# Nanobody variants against a helical face of a Nocardioides monooxygenase

The site on the antibiotic biosynthesis monooxygenase from unclassified Nocardioides posed a problem of mixed chemistry. Aromatic and aliphatic side chains lay among acidic and basic ones on a largely helical surface, so a binder had to cover nonpolar groups while accommodating the charges beside them.

The binder was a 119-residue nanobody (VHH), and each trial applied one or more edits to the incumbent, the best design up to that point. All structures and binding outcomes were predictions, with no experimental measurements behind them.

Target sequence: MLVVNRFRVSEHDVASFRARVEEAHALLAACAGYVEGTVGRNVDQPDLWLLTTRWANVGSYRRALSSYDVKLGAWELLGTALDEPSAYEVVEPGGELNEPLARET

Starting binder sequence: EVQLVESGGGLVKPGGSLRLSCAASGFTVSDYIMAWFRQAPGKEREFVSKILDSGTIVYADSVKGRFTISRDNAKNSLYLQMNSLRAEDTAVYYCARWYLDRGQIRTIWGQGTLVTVSS

Residues were numbered sequentially along each chain, without an antibody numbering scheme.

## The CDR3 hydrophobic contact and the salt bridges

Trial 1 made the edit I105F in CDR3, where the isoleucine had rested against target W75, L78 and G79. Bearing this substitution, the binder was predicted to bind less strongly. The variant could not be placed reliably on the target, but a rigid ring may have been too bulky for a space that suited a branched aliphatic chain.

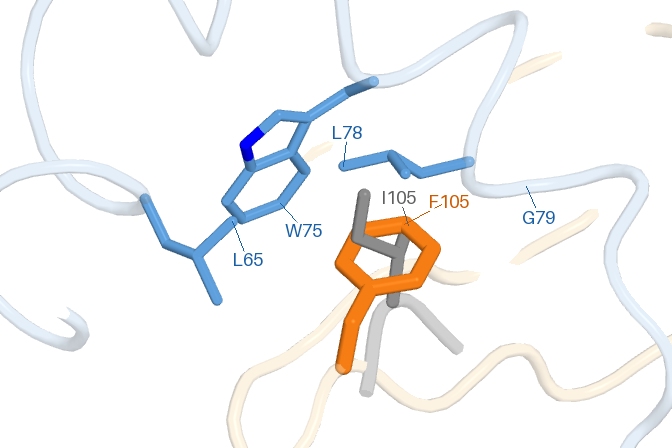
I105F beside target L65, W75, L78 and G79, with the old side chain in gray, the new one in orange and target residues in blue. Dashes in these pictures mark polar contacts in a single prediction; the text goes by what most predictions agree on, which may be fewer bonds.

Trial 2 introduced K50D in CDR2. The lysine had donated hydrogen bonds to the backbone of target K71 and L72, and had lain against target E76 in a salt bridge. The edit pushed predicted binding sharply downward. No dependable pose emerged, although aspartate presumably lost those bonds and brought a negative charge toward the target's glutamate.

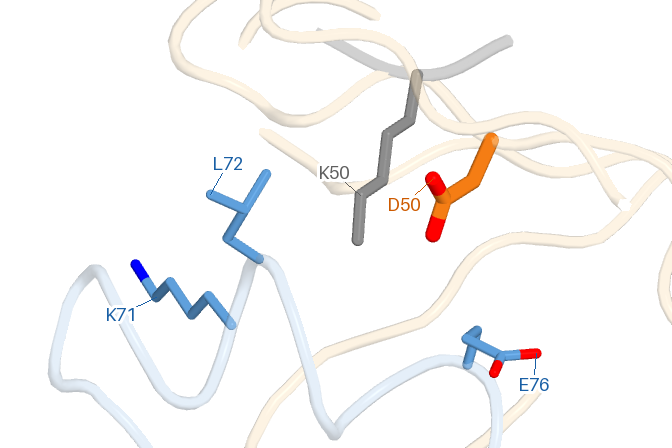
K50D with target K71, L72 and E76.

Trial 3 tested K50D/R106H, replacing the same lysine and the CDR3 arginine that had paired with target D83. The effect on modelled binding was strongly detrimental, and the binding geometry was uncertain. A mostly neutral histidine would be a poor partner for aspartate, but K50D alone had already caused a large loss, so the cost of R106H remained unknown.

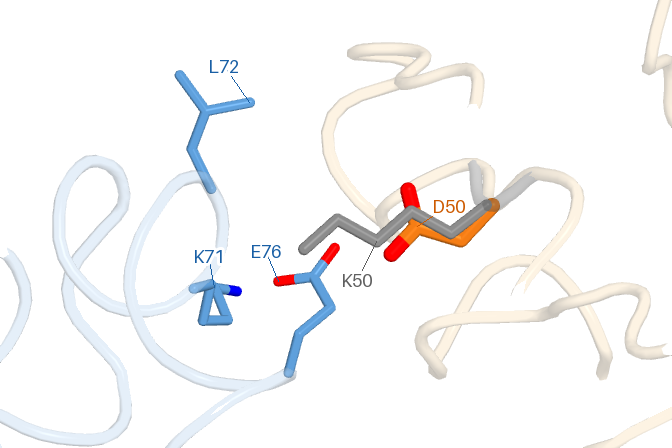
K50D with target K71, L72 and E76, the variant superimposed on the earlier design's pose.

Trial 4, D53A/R106K, altered the binder's salt-bridge partners for target K71 and D83, respectively. Predicted engagement of the target waned, and the new contacts could not be assigned. Alanine removed a charge, whereas lysine kept one but changed its reach and hydrogen-bonding geometry. Either edit could have been responsible.

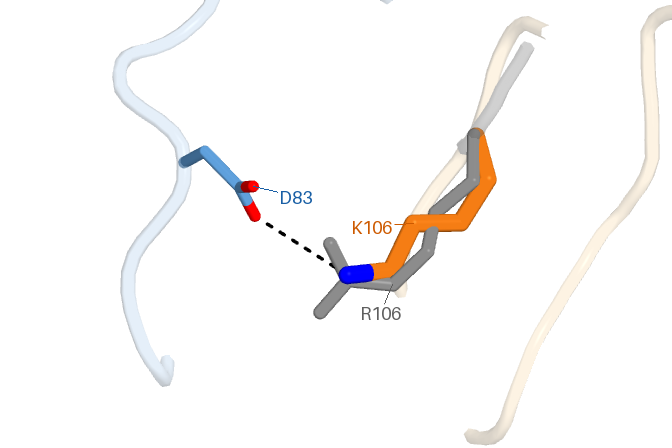
R106K with target D83.

Trial 5 made K50E, again replacing the lysine that had bonded to target E76 and the nearby backbone. Computed against the incumbent, the outcome was strongly negative for binding, with no trustworthy pose. Both acidic replacements had fared badly despite their different lengths, which pointed to charge reversal and the loss of a hydrogen-bond donor. The starting design remained the incumbent.

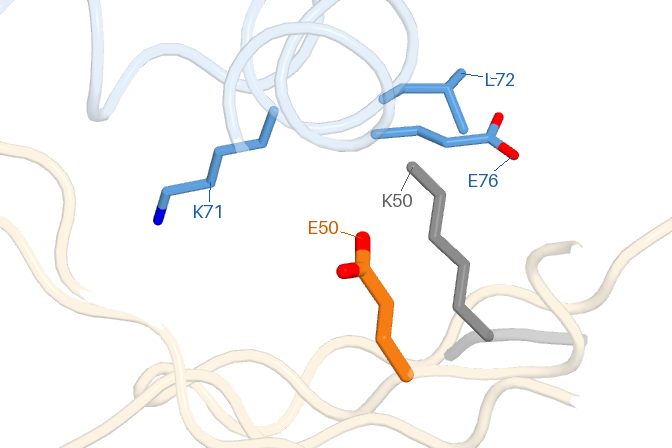
K50E with target K71, L72 and E76.

## The rim near target Y68, G79 and W75

Trial 6 introduced S54N in CDR2, where the serine had only grazed target Y68. The sequence containing S54N was predicted to bind more tightly and became the incumbent. The asparagine packed against that tyrosine, probably helped by its longer reach. Elsewhere, binder framework residue F37 gained contact with target E76, while binder K50 lost its salt bridge to it.

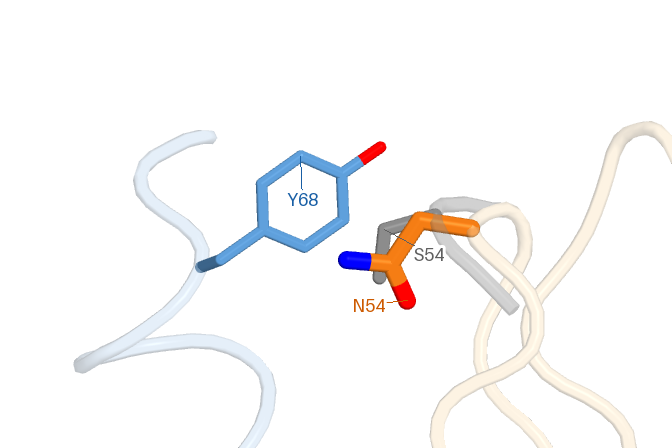
S54N with target Y68.

Trial 7 made T107L in CDR3, at a threonine in marginal contact with target G79. With this substitution, the binder was expected to bind with about the same strength, and the edit was not kept. The leucine found no lasting partner, and binder F37 moved off target E76. The added hydrophobic surface apparently had little to cover.

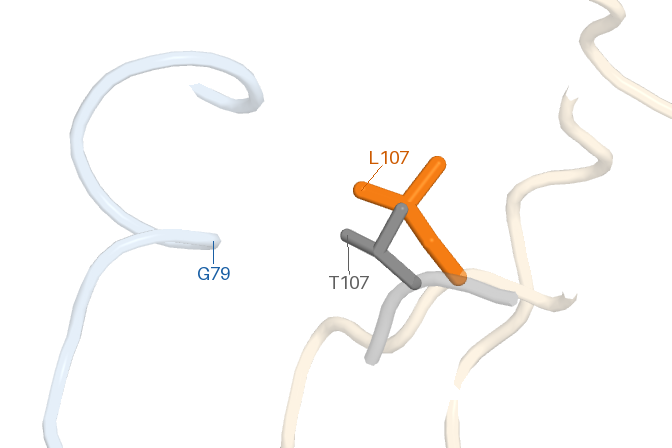
T107L with target G79.

Trial 8 tested Y99E at a CDR3 tyrosine that had brushed target W75. The edit moved computed binding downward. The glutamate was equally peripheral, while binder L52 gained contact with target K71 and binder F37 lost contact with target E76. These shifts did not clearly explain the result; the tyrosine may have supported the shape of the loop.

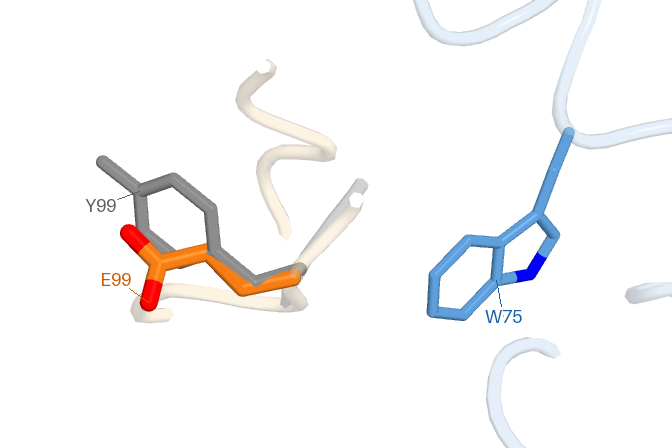
Y99E with target W75.

## The target helix from Y68 to E76

Trial 9 combined two CDR3 edits, W98L/R102G. The tryptophan had packed against target W75 and E76, and the arginine had only skimmed target R62 and E104. The predicted effect on binding was favorable, and both edits joined S54N in the incumbent.

Binder L98 still met target W75, whereas binder G102 made no persistent contact. The salt bridge from binder K50 to target E76 returned, binder I105 reached target L65, and binder E44 gained a backbone hydrogen bond with target D13, although binder N54 drew back from target Y68. Smaller side chains may have let the interface settle differently, but neither edit was tested alone.

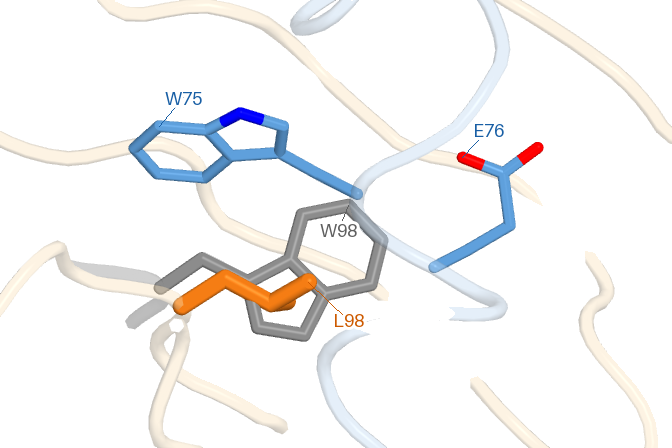
W98L with target W75 and E76.

Trial 10 made N54I/T56V in CDR2. The asparagine by then touched target Y68 only lightly, and the threonine was hydrogen-bonded to it. Modelled engagement of the target weakened. The isoleucine packed against the tyrosine, but the valine, lacking a hydroxyl, made only faint contact with target Y68 and L72. The added packing plausibly failed to repay the lost hydrogen bond.

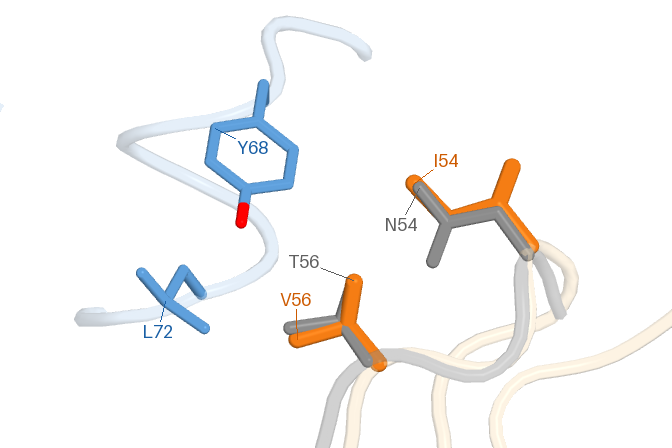
N54I/T56V with target Y68 and L72.

Trial 11 tested K50H/L98K. The lysine had engaged target K71, L72 and E76, and the leucine had lain against target W75. Relative to the incumbent, the computed outcome was strongly negative for binding.

The histidine scarcely reached the lysine's partners, while binder K98 still touched target W75. Binder N54 and T56 gained packing, but binder F37, E44 and I105 lost contacts. Loss of the polar bonds at position 50 was a likely cause, and a charge in the leucine's place may have added to the cost.

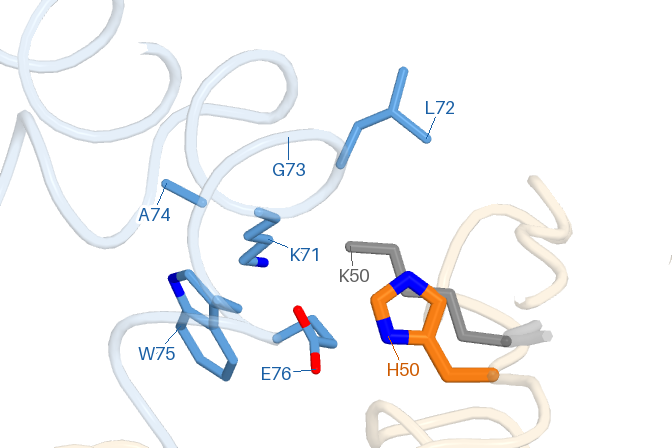
K50H with target K71, L72, W75, E76 and their neighbors.

## The surfaces around target Y61 and W75

Trial 12 introduced I33Y/G103F. The CDR1 isoleucine had contacted target K71 and W75, and the CDR3 glycine had bonded through its backbone to target Y61. The sequence containing both edits was predicted to bind far more tightly and became the incumbent.

Binder Y33 kept the isoleucine's partners, while binder F103 exchanged the backbone bond for packing against target M1, V58, Y61, R62 and A87. Binder D53 and N54 also closed on target Y68. Binder E44 and K50 lost their hydrogen bonds with target D13 and K71, respectively, and binder I105 left target L65. Covering a broad new patch with a phenyl ring was a plausible source of the gain, though this trial did not separate the edits.

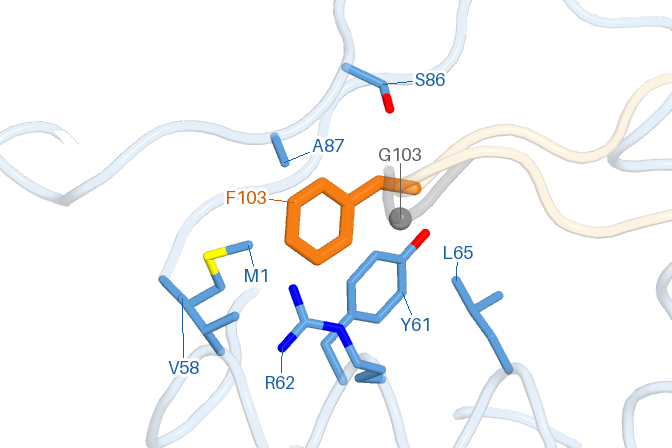
G103F with target M1, V58, Y61, R62, L65, S86 and A87.

Trial 13 made D53W/L98F. The aspartate had formed a salt bridge with target K71 and had packed and hydrogen-bonded with target Y68; the leucine had contacted target W75 and E76. Bearing these substitutions, the binder was predicted to bind much less strongly.

The phenylalanine retained the leucine's partners, but the tryptophan merely brushed target K71. Target Y68 also lost contact with binder N54, while gaining a hydrogen bond from binder T56. Removal of the aspartate's polar interactions probably mattered, though crowding at position 98 could not be excluded.

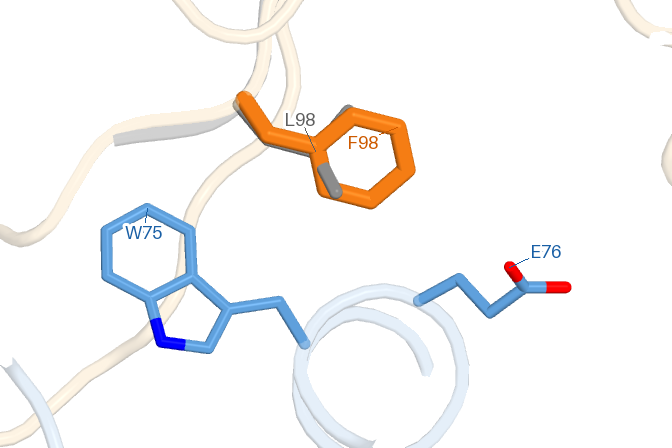
L98F with target W75 and E76.

Trial 14, L98W/F103L, changed the leucine beside target W75 and E76 and the phenylalanine on the patch around target Y61. The pair pushed expected binding downward. Binder W98 kept the same partners, and binder L103 held most of the patch but no longer reached target M1. Binder Y33 gained a hydrogen bond to target E76, and binder K50 stopped packing against target L72. Reduced coverage at 103, extra bulk at 98, or both could have accounted for the decline.

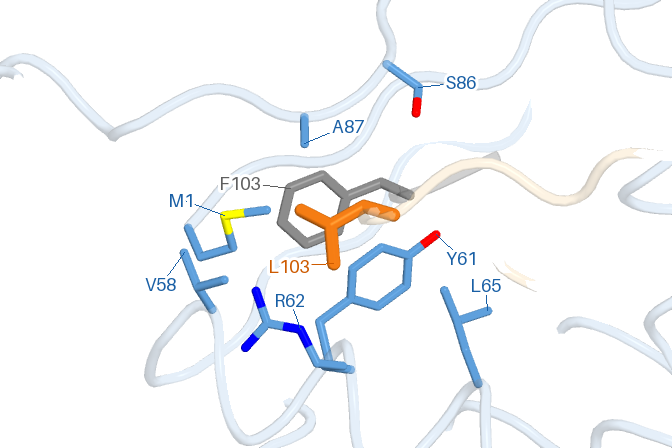
F103L with target M1, V58, Y61, R62, L65, S86 and A87.

Trial 15 tested N54E/L100R. The asparagine had rested on target Y68, and the CDR3 leucine on target L65 and W75. The effect on predicted binding was roughly neutral, so the incumbent stood.

The arginine preserved the leucine's packing and hydrogen-bonded to target S66, but sat near the like charge of target R62. Binder E54 hardly met target Y68, which lost contact with binder L52 and D53 and gained a hydrogen bond from binder T56. Binder E44 formed polar interactions with target S16 and R20. Gains and losses may have cancelled.

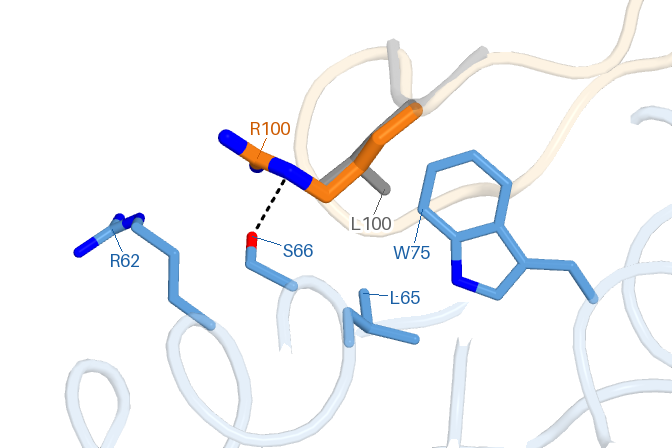
L100R with target R62, L65, S66 and W75.

Trial 16 made Y99E/F103G, replacing the tyrosine at the edge of target W75 and the phenylalanine covering the target Y61 patch. Computed engagement of the target fell steeply. The glutamate remained peripheral, and the glycine offered only its backbone bond to target Y61. Binder L52 and D53 left target Y68, although binder L52 reached target K71 and binder Y33 bonded to target E76. The drop exceeded that seen for Y99E alone in an earlier background, suggesting a substantial contribution from the phenyl ring.

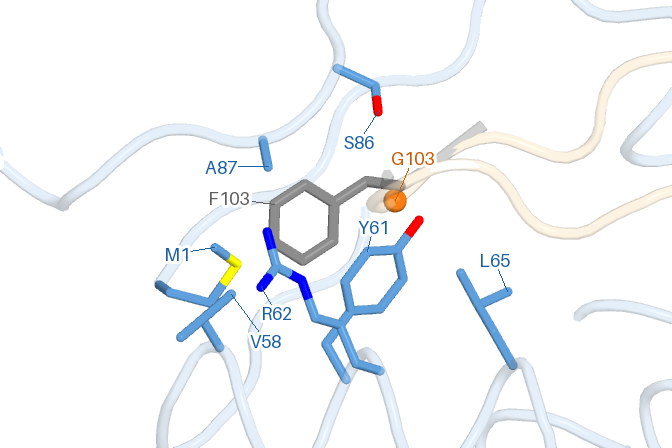
F103G with target M1, V58, Y61, R62, L65, S86 and A87.

Trial 17 introduced Y33Q in CDR1, where the tyrosine had lain against target K71 and W75. Computed against the incumbent, the outcome was negative for binding. The glutamine kept contact with target W75 and bonded to the backbone of target K71, and binder K50 gained contacts with target K71 and E76. However, binder F47 parted from target E76, and binder D53 from target Y68. The new hydrogen bonds apparently did not make up for the ring and the neighboring contacts.

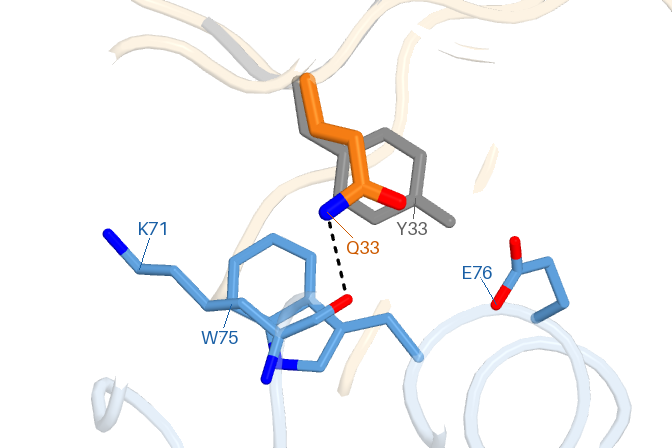
Y33Q with target K71, W75 and E76.

## The interface as a whole

The best design was the incumbent from trial 12, which carried I33Y/S54N/W98L/R102G/G103F. It was predicted to bind far more strongly than the starting design, and its interface was modelled with confidence.

Final binder sequence: EVQLVESGGGLVKPGGSLRLSCAASGFTVSDYYMAWFRQAPGKEREFVSKILDNGTIVYADSVKGRFTISRDNAKNSLYLQMNSLRAEDTAVYYCARLYLDGFQIRTIWGQGTLVTVSS

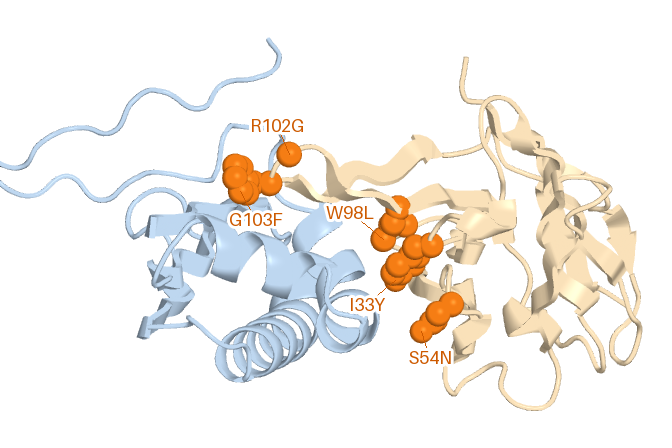
The whole final complex, with the target in pale blue, the binder in pale orange and side chains that differ from the start as orange spheres.

The predictions favored a binder that surrounded target W75 with largely nonpolar side chains: tyrosine at 33, leucine at 98 and 100, and isoleucine at 105. They also favored phenylalanine at 103, spanning the patch around target Y61, although the preferences at 98 and 103 rested on paired edits. Around this core, the favored design matched charges, with binder K50, D53 and R106 facing target E76, K71 and D83, and placed asparagine at 54 beside target Y68.

Leucine at 107 and the N54E/L100R pair were tolerated without predicted benefit. The clearest choice to avoid was an acid at binder position 50, followed by phenylalanine at 105, glutamate at 99 and glutamine at 33. Paired edits also argued against histidine at 50, removing the polar groups at 53 and 56, enlarging 98 or shrinking 103. Overall, the predictions favored hydrophobic side chains sized to each patch, bordered by charges complementary to those of the target.